Editing a minibinder against a Flavobacteriaceae relaxase domain

The binder covers a mostly helical surface on a relaxase/mobilization nuclease domain-containing protein from Flavobacteriaceae. Histidines and hydrophobic side chains fill the middle of this patch, with loops and charged residues around it. All structures and outcomes here are computed, not measured, and may be mistaken.

Target: MIARILYRKNVQGVLNYVLDKPHASVLGMGNIPKQILQYPKLLKHHFHFLGSRHESNKRFVHITLNLPHGEFLDDSKFCKLSEVYMQEMGYGEQPFVIVRHDDTKHEHIHIVSTRVKESGKLINNSHDFSVNRQFKNTWSKCLV

Starting binder, 73 residues: NEERRRRRREKYREEFRELFEVFKKMFRDRRNDEFYKEIEELYREFNRGDLNADELYKIYKRLIRTLFKISEQ

Co-folded model of the target and the binder:
Amino acid sequence: MIARILYRKNVQGVLNYVLDKPHASVLGMGNIPKQILQYPKLLKHHFHFLGSRHESNKRFVHITLNLPHGEFLDDSKFCKLSEVYMQEMGYGEQPFVIVRHDDTKHEHIHIVSTRVKESGKLINNSHDFSVNRQFKNTWSKCLV
Amino acid sequence: NEERRRRRREKYREEFRELFEVFKKMFRDRRNDEFYKEIEELYREFNRGDLNADELYKIYKRLIRTLFKISEQ
């Protein structure tokens, strides 16, 4: 499994891209009230309000998890894998949404979150590359 | 600058208003519920003055906590 991380200053465009596709399905979330998750507009407001407490050009993340060619995971396993990934990245207490796209040749997940903690400080991203390398080699162990 | 800060506060205020309008509709059949009453109080606090970003965040945190409590029912 290959994880890719894109940093963003603004979240509305990311959420529009991730949620507005006809083949998009929300698999789960972390630290978001269910009432907000039901409404894409409120979800955009939620992330915008929480993330905009910091001025960084890298205050939001758009993560893709791509299965190896020929691999398949059901929604439950893909959601669990995404949750483990977010925990290992240090996002266990952060709001995030997990969205599956099934309109391509490769099975992939989109995860949208903010690096802005409740404190207003950013999650450190200096280790993101090494976490992704380790996850690439160990991701199947998370599913046993 | 002041103009940029003013536009940012106006955008947050509009977003807050939209959130409260959705939740008012969502919970209208529960008007006597303690959680609906808390949401109404937060809306009144939101409307009492020109709130700065820290004050808006404090109100938003209380709203989020209330929504989590509703989800536990």

The binder meets the target mainly through helices 1 and 3. Each variant is made from, and compared with, the current lead, which is initially this starting design.

Tyr60→Asn with Ile64→Leu, both in helix 3, gives a far poorer predicted binder. In the current lead, Tyr60 hydrogen-bonds to target His46 and lies against Phe49, while Ile64 rests on target Pro33 and His46. Losing the aromatic ring may be costly, but the variant cannot be placed reliably, so its contacts are unknown.

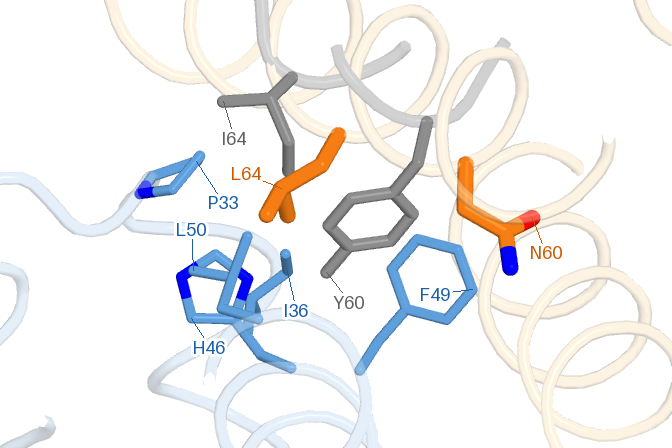
Tyr60→Asn and Ile64→Leu laid onto the earlier pose near target Pro33, His46 and Phe49, with old side chains gray, new ones orange and target residues blue. The close-ups each come from a single predicted structure, whose polar contacts are dashed; some don't hold up in repeat predictions, and the text doesn't count them.

Glu18→Asp in helix 1 and Phe68→Leu in helix 3 come out far behind in the prediction. Glu18 touches target Lys41 and hydrogen-bonds to His45, whereas the shorter aspartate here only grazes Lys41. Leu68 still covers the target loop from Asn31 to Pro33, though with a smaller side chain. Either edit could be responsible.

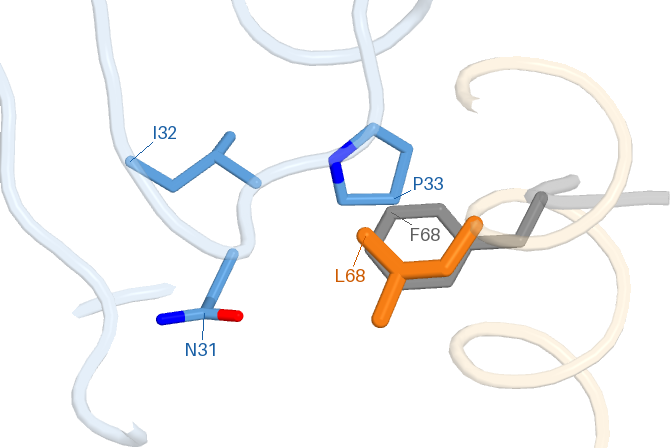
Phe68→Leu beside target Asn31, Ile32 and Pro33.

Tyr57→Lys and Ile64→Met, in helix 3, bring a large predicted loss. Tyr57 leans on target Leu50 and Arg53, but the lysine finds no lasting partner. Met64 meets target His45 and Phe49 instead of Pro33 and His46. The whole binder shifts, and its Arg8 loses a salt bridge to target Glu55.

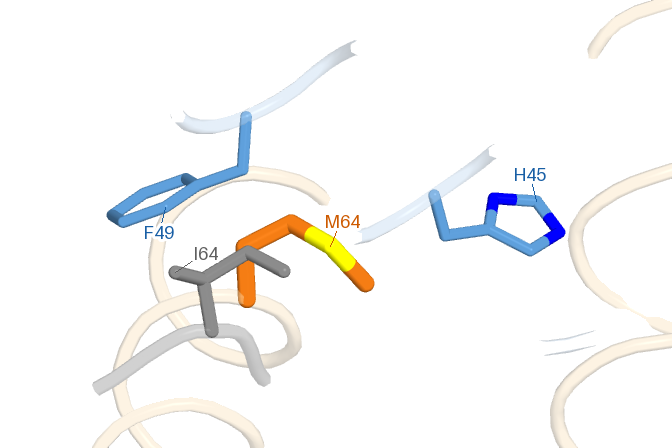
Ile64→Met near target His45 and Phe49, with the old binder laid onto the new pose.

With Glu18→Arg, Phe27→Glu and Tyr57→Arg, the design is much less likely to bind, by the model. Phe27, in helix 1, only brushes target Gln35 to begin with. No dependable pose emerges, so repulsion between the new arginines and target Lys41 and Arg53 is only a possible explanation.

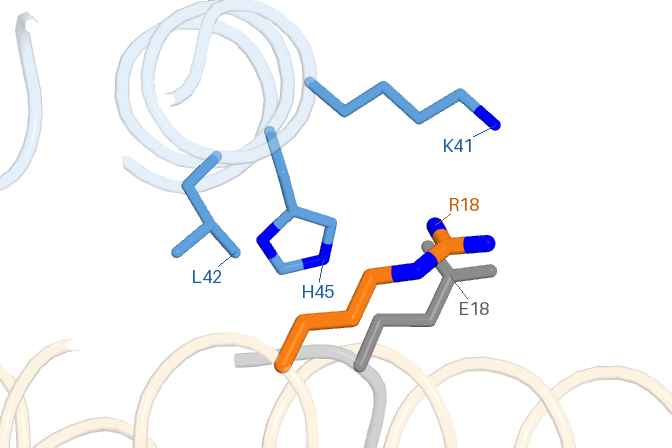
Glu18→Arg near target Lys41, Leu42 and His45.

The variant carrying Arg8→Glu in helix 1 and Ile70→Tyr in helix 3 underperforms in silico. The salt bridge to target Glu55 gives way to neighbouring negative charges, which probably repel, and helix 1 loses contacts with target His45 and His48. Position 70 skims target Gln35 with either side chain.

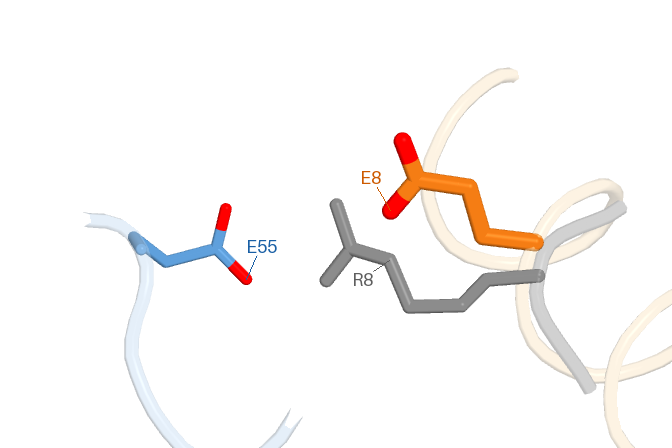
Arg8→Glu beside target Glu55.

Glu15→Ala, Phe16→Ala and Glu18→Leu, all in helix 1, produce a large predicted loss. Ala15 cannot keep the hydrogen bond to target His48, and Ala16 no longer reaches target Phe49. Leu18 touches target His45 without hydrogen-bonding to it. Polar and aromatic contacts vanish together, so their contributions cannot be separated.

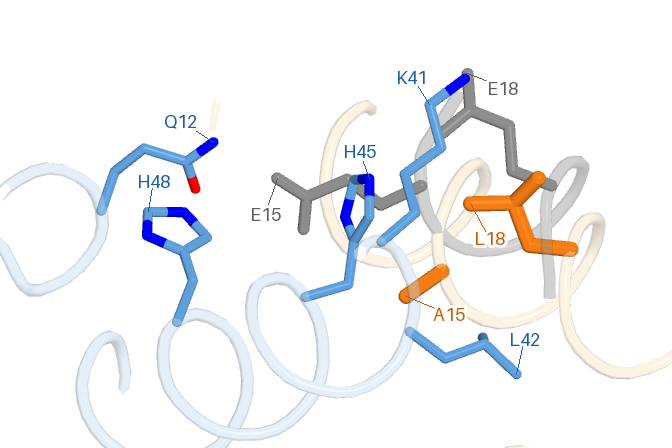
Glu15→Ala and Glu18→Leu near target Lys41, Leu42, His45 and His48.

Glu18→Asp with Leu19→Ala, in helix 1, gives a better predicted binder. Asp18 keeps the hydrogen bond to target His45 and adds a salt bridge to Lys41. Leu19 lies against target Leu42 and His45, while alanine only skims Leu42. The same aspartate made little contact when Leu19 was present, so a smaller neighbour may let it settle into place. Both edits are carried forward in the current lead.

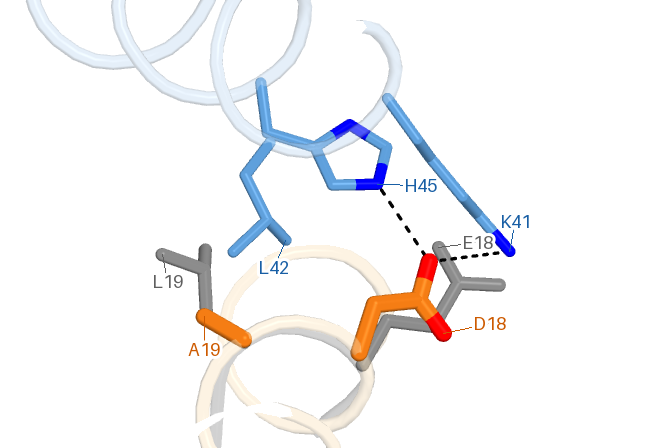
Glu18→Asp and Leu19→Ala near target Lys41, Leu42 and His45.

Arg8→Met and Phe68→Trp come out behind in the prediction. Uncharged methionine cannot form the salt bridge to target Glu55, while Trp68 covers the same target loop as phenylalanine. The missing charge pair is a plausible cause, although the bulkier ring may also matter.

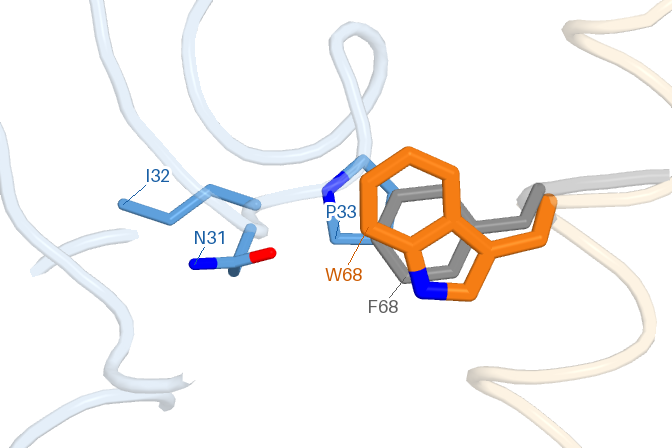
Phe68→Trp beside target Asn31, Ile32 and Pro33.

Combining Val22→Ser, Ile64→Met and Phe68→Trp makes a far poorer predicted binder. In helix 1, Val22 spans target Tyr39 and Leu42, but serine retains only Leu42. Met64 leaves target Pro33 and His46 for Ile36, and Trp68 stays on the loop. Methionine has again abandoned isoleucine's partners, which suggests that the branched shape fits there better.

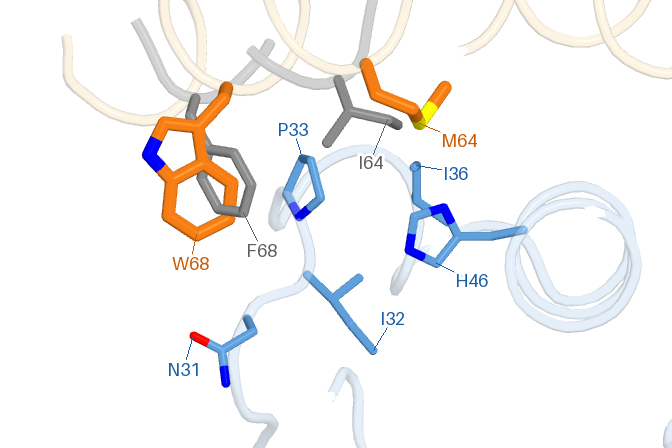
Ile64→Met and Phe68→Trp near target Asn31, Ile32, Pro33, Ile36 and His46.

Phe23→Tyr in helix 1 and Phe46→Trp in helix 2 leave the design less likely to bind, by the model. Position 23 keeps target Leu42 but trades Gln35 for Ile36. The binder's Phe46 touches target Phe49, whereas tryptophan makes no stable contact. The larger rings may disturb the fit, since binder Glu15 and Asp18 also lose packing.

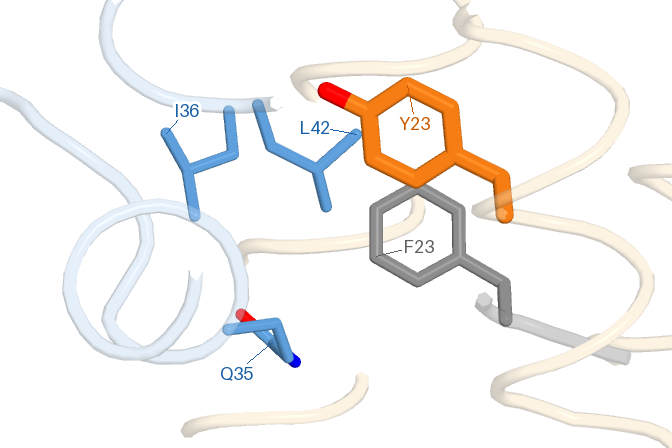
Phe23→Tyr near target Gln35, Ile36 and Leu42.

Asp18→Tyr with Phe27→His results in a predicted loss. Tyrosine spreads over target Lys41, Leu42 and His45 but gives up aspartate's salt bridge and hydrogen bond. His27 remains at the fringe of target Gln35. Extra packing apparently does not replace those polar interactions.

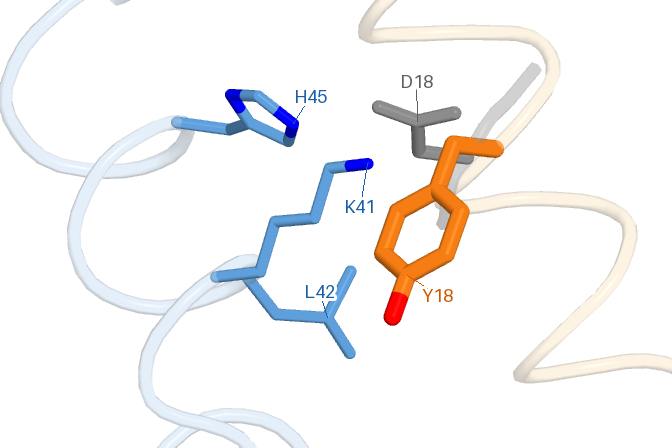
Asp18→Tyr near target Lys41, Leu42 and His45.

The variant carrying Tyr12→Leu in helix 1, with Tyr57→Asn and Lys61→Leu in helix 3, outperforms the current lead in silico. Tyr12 touches target His48, Phe49 and Ser52, and leucine keeps only Phe49, which binder Glu15 now also reaches. Asn57 gives up target Leu50 and stays against Arg53, but its hydrogen bond moves from Arg53 to Ser52. Leu61 loses lysine's salt bridge to target Glu118, and binder Arg65 takes it over. The gain may reflect this rearrangement as a whole, and all three edits pass into the current lead.

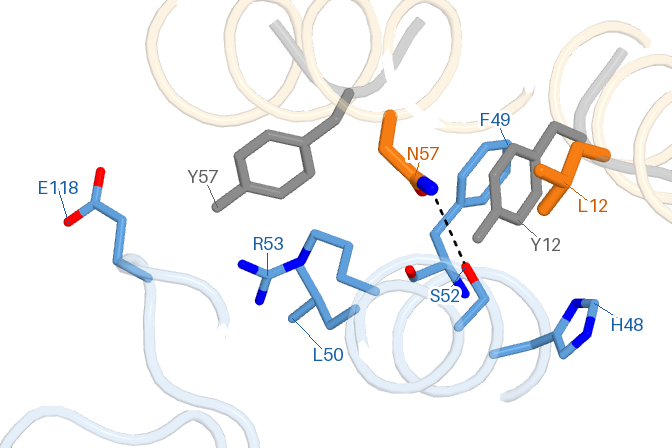
Tyr12→Leu and Tyr57→Asn near target His48, Phe49, Leu50, Ser52 and Arg53.

Glu15→Ala and Val22→Ser yield a poorer predicted binder. Ala15 still touches target His45 and Phe49 but loses the hydrogen bond to His48, and Ser22 again lets go of target Tyr39. New contacts from binder Phe23 and Phe27 seem not to compensate.

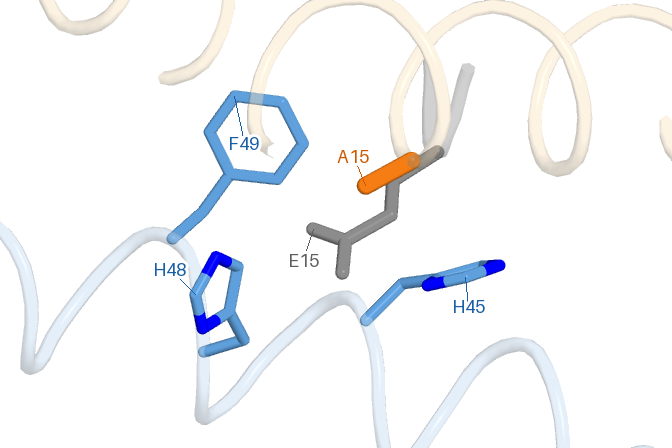
Glu15→Ala near target His45, His48 and Phe49.

With Glu14→Arg, Lys25→Glu and Leu61→Lys, the design falls far behind in the prediction. Positions 14 and 25, in helix 1, have no lasting target contact before or after, so contacts do not explain their role. Leu61 grazes target Leu50, while the restored lysine sits near target Arg53, where like charges may repel. Lysine paired with target Glu118 in earlier designs, so its effect probably depends on its neighbours. Binder Glu15 also loses target His48 and Phe49.

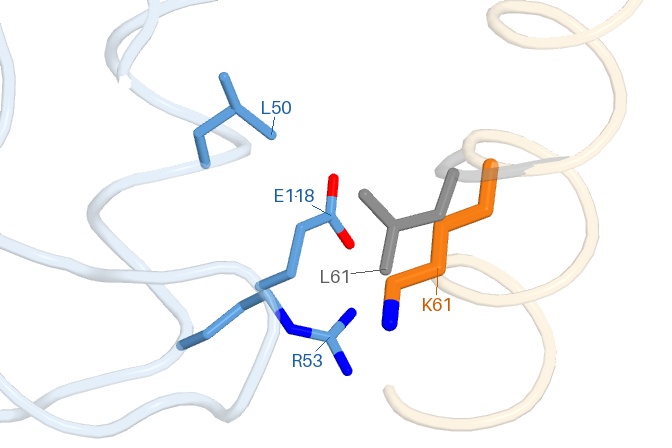
Leu61→Lys near target Leu50, Arg53 and Glu118.

Leu12→Tyr with Phe16→Thr underperforms by a wide margin in silico. Tyr12 touches target Phe49 as leucine does, but Thr16 leaves that ring and hydrogen-bonds to target His45. Binder Glu15 loses target His48 and Phe49 here too. Alongside the earlier alanine variant, this suggests that position 16 needs its large hydrophobic ring.

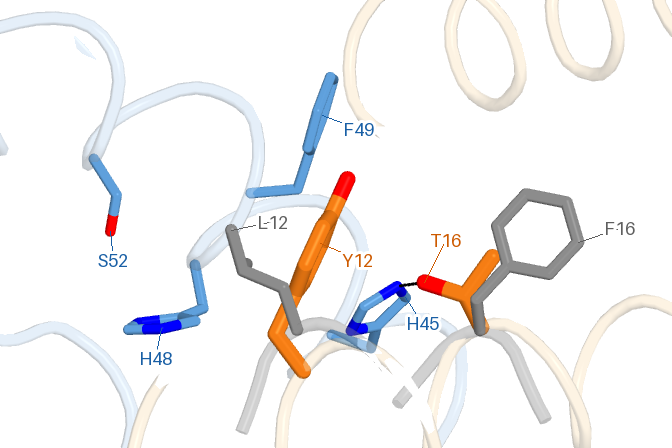
Leu12→Tyr and Phe16→Thr near target His45, His48, Phe49 and Ser52.

Arg8→Lys and Phe68→Leu make binding less likely, by the model. Lys8 preserves the salt bridge to target Glu55 and adds a hydrogen bond to the backbone of Ser52. Leu68 holds only target Pro33, releasing Asn31 and Ile32. Reduced coverage of the loop is the likelier cause, though neither edit is tested alone.

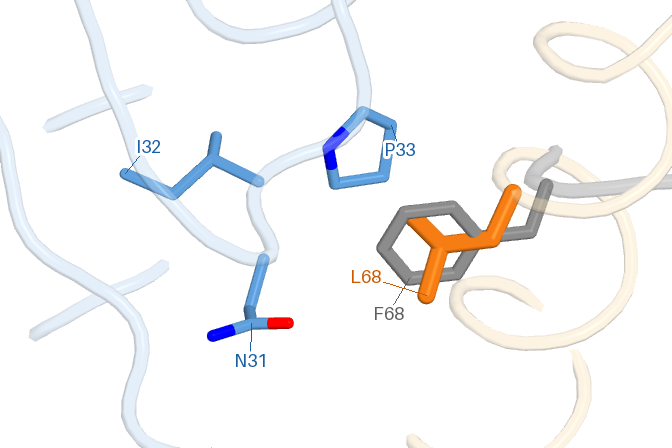
Phe68→Leu beside target Asn31, Ile32 and Pro33.

The best design overall carries Tyr12→Leu, Glu18→Asp, Leu19→Ala, Tyr57→Asn and Lys61→Leu. It is a far better predicted binder than the start, and its interface is modelled with confidence.

Final binder: NEERRRRRREKLREEFRDAFEVFKKMFRDRRNDEFYKEIEELYREFNRGDLNADELNKIYLRLIRTLFKISEQ

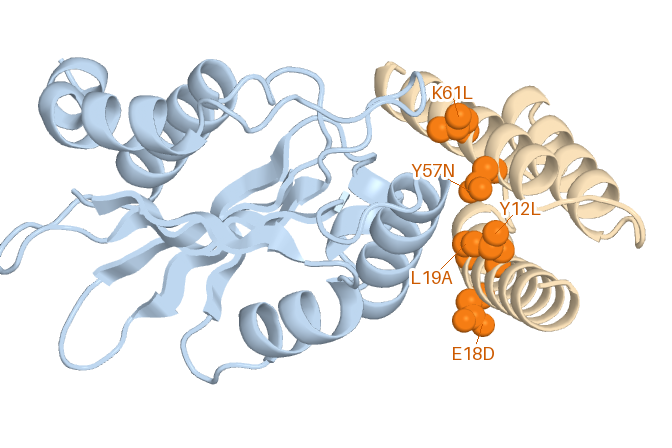
The whole final complex, with the target pale blue, the binder pale orange and side chains that differ from the start as orange spheres.

Against this target, the predictions favor closely fitted hydrophobic contacts supported by matched polar groups, though every preference is inferred from edits made in combination. Binder Phe16, Phe46 and Tyr60 supply aromatic rings around target Phe49, joined by Leu12. Branched side chains suit binder position 22, where valine meets target Tyr39 and Leu42, and position 64, where isoleucine meets target Pro33 and His46. Phenylalanine is favored at binder position 68 on the target loop, and at position 23 beside target Leu42.

For polar contacts, the predictions favor binder Arg8 opposite target Glu55, Glu15 at target His48, and Asp18, with a small neighbour at 19, at target Lys41 and His45. In helix 3 they favor Asn57 at target Ser52 together with Leu61, leaving Arg65 to pair with target Glu118. They disfavor placing like charges together, stripping the rings around target Phe49, enlarging the interface phenylalanines, and trading the acidic groups at binder positions 15 and 18 for packing alone.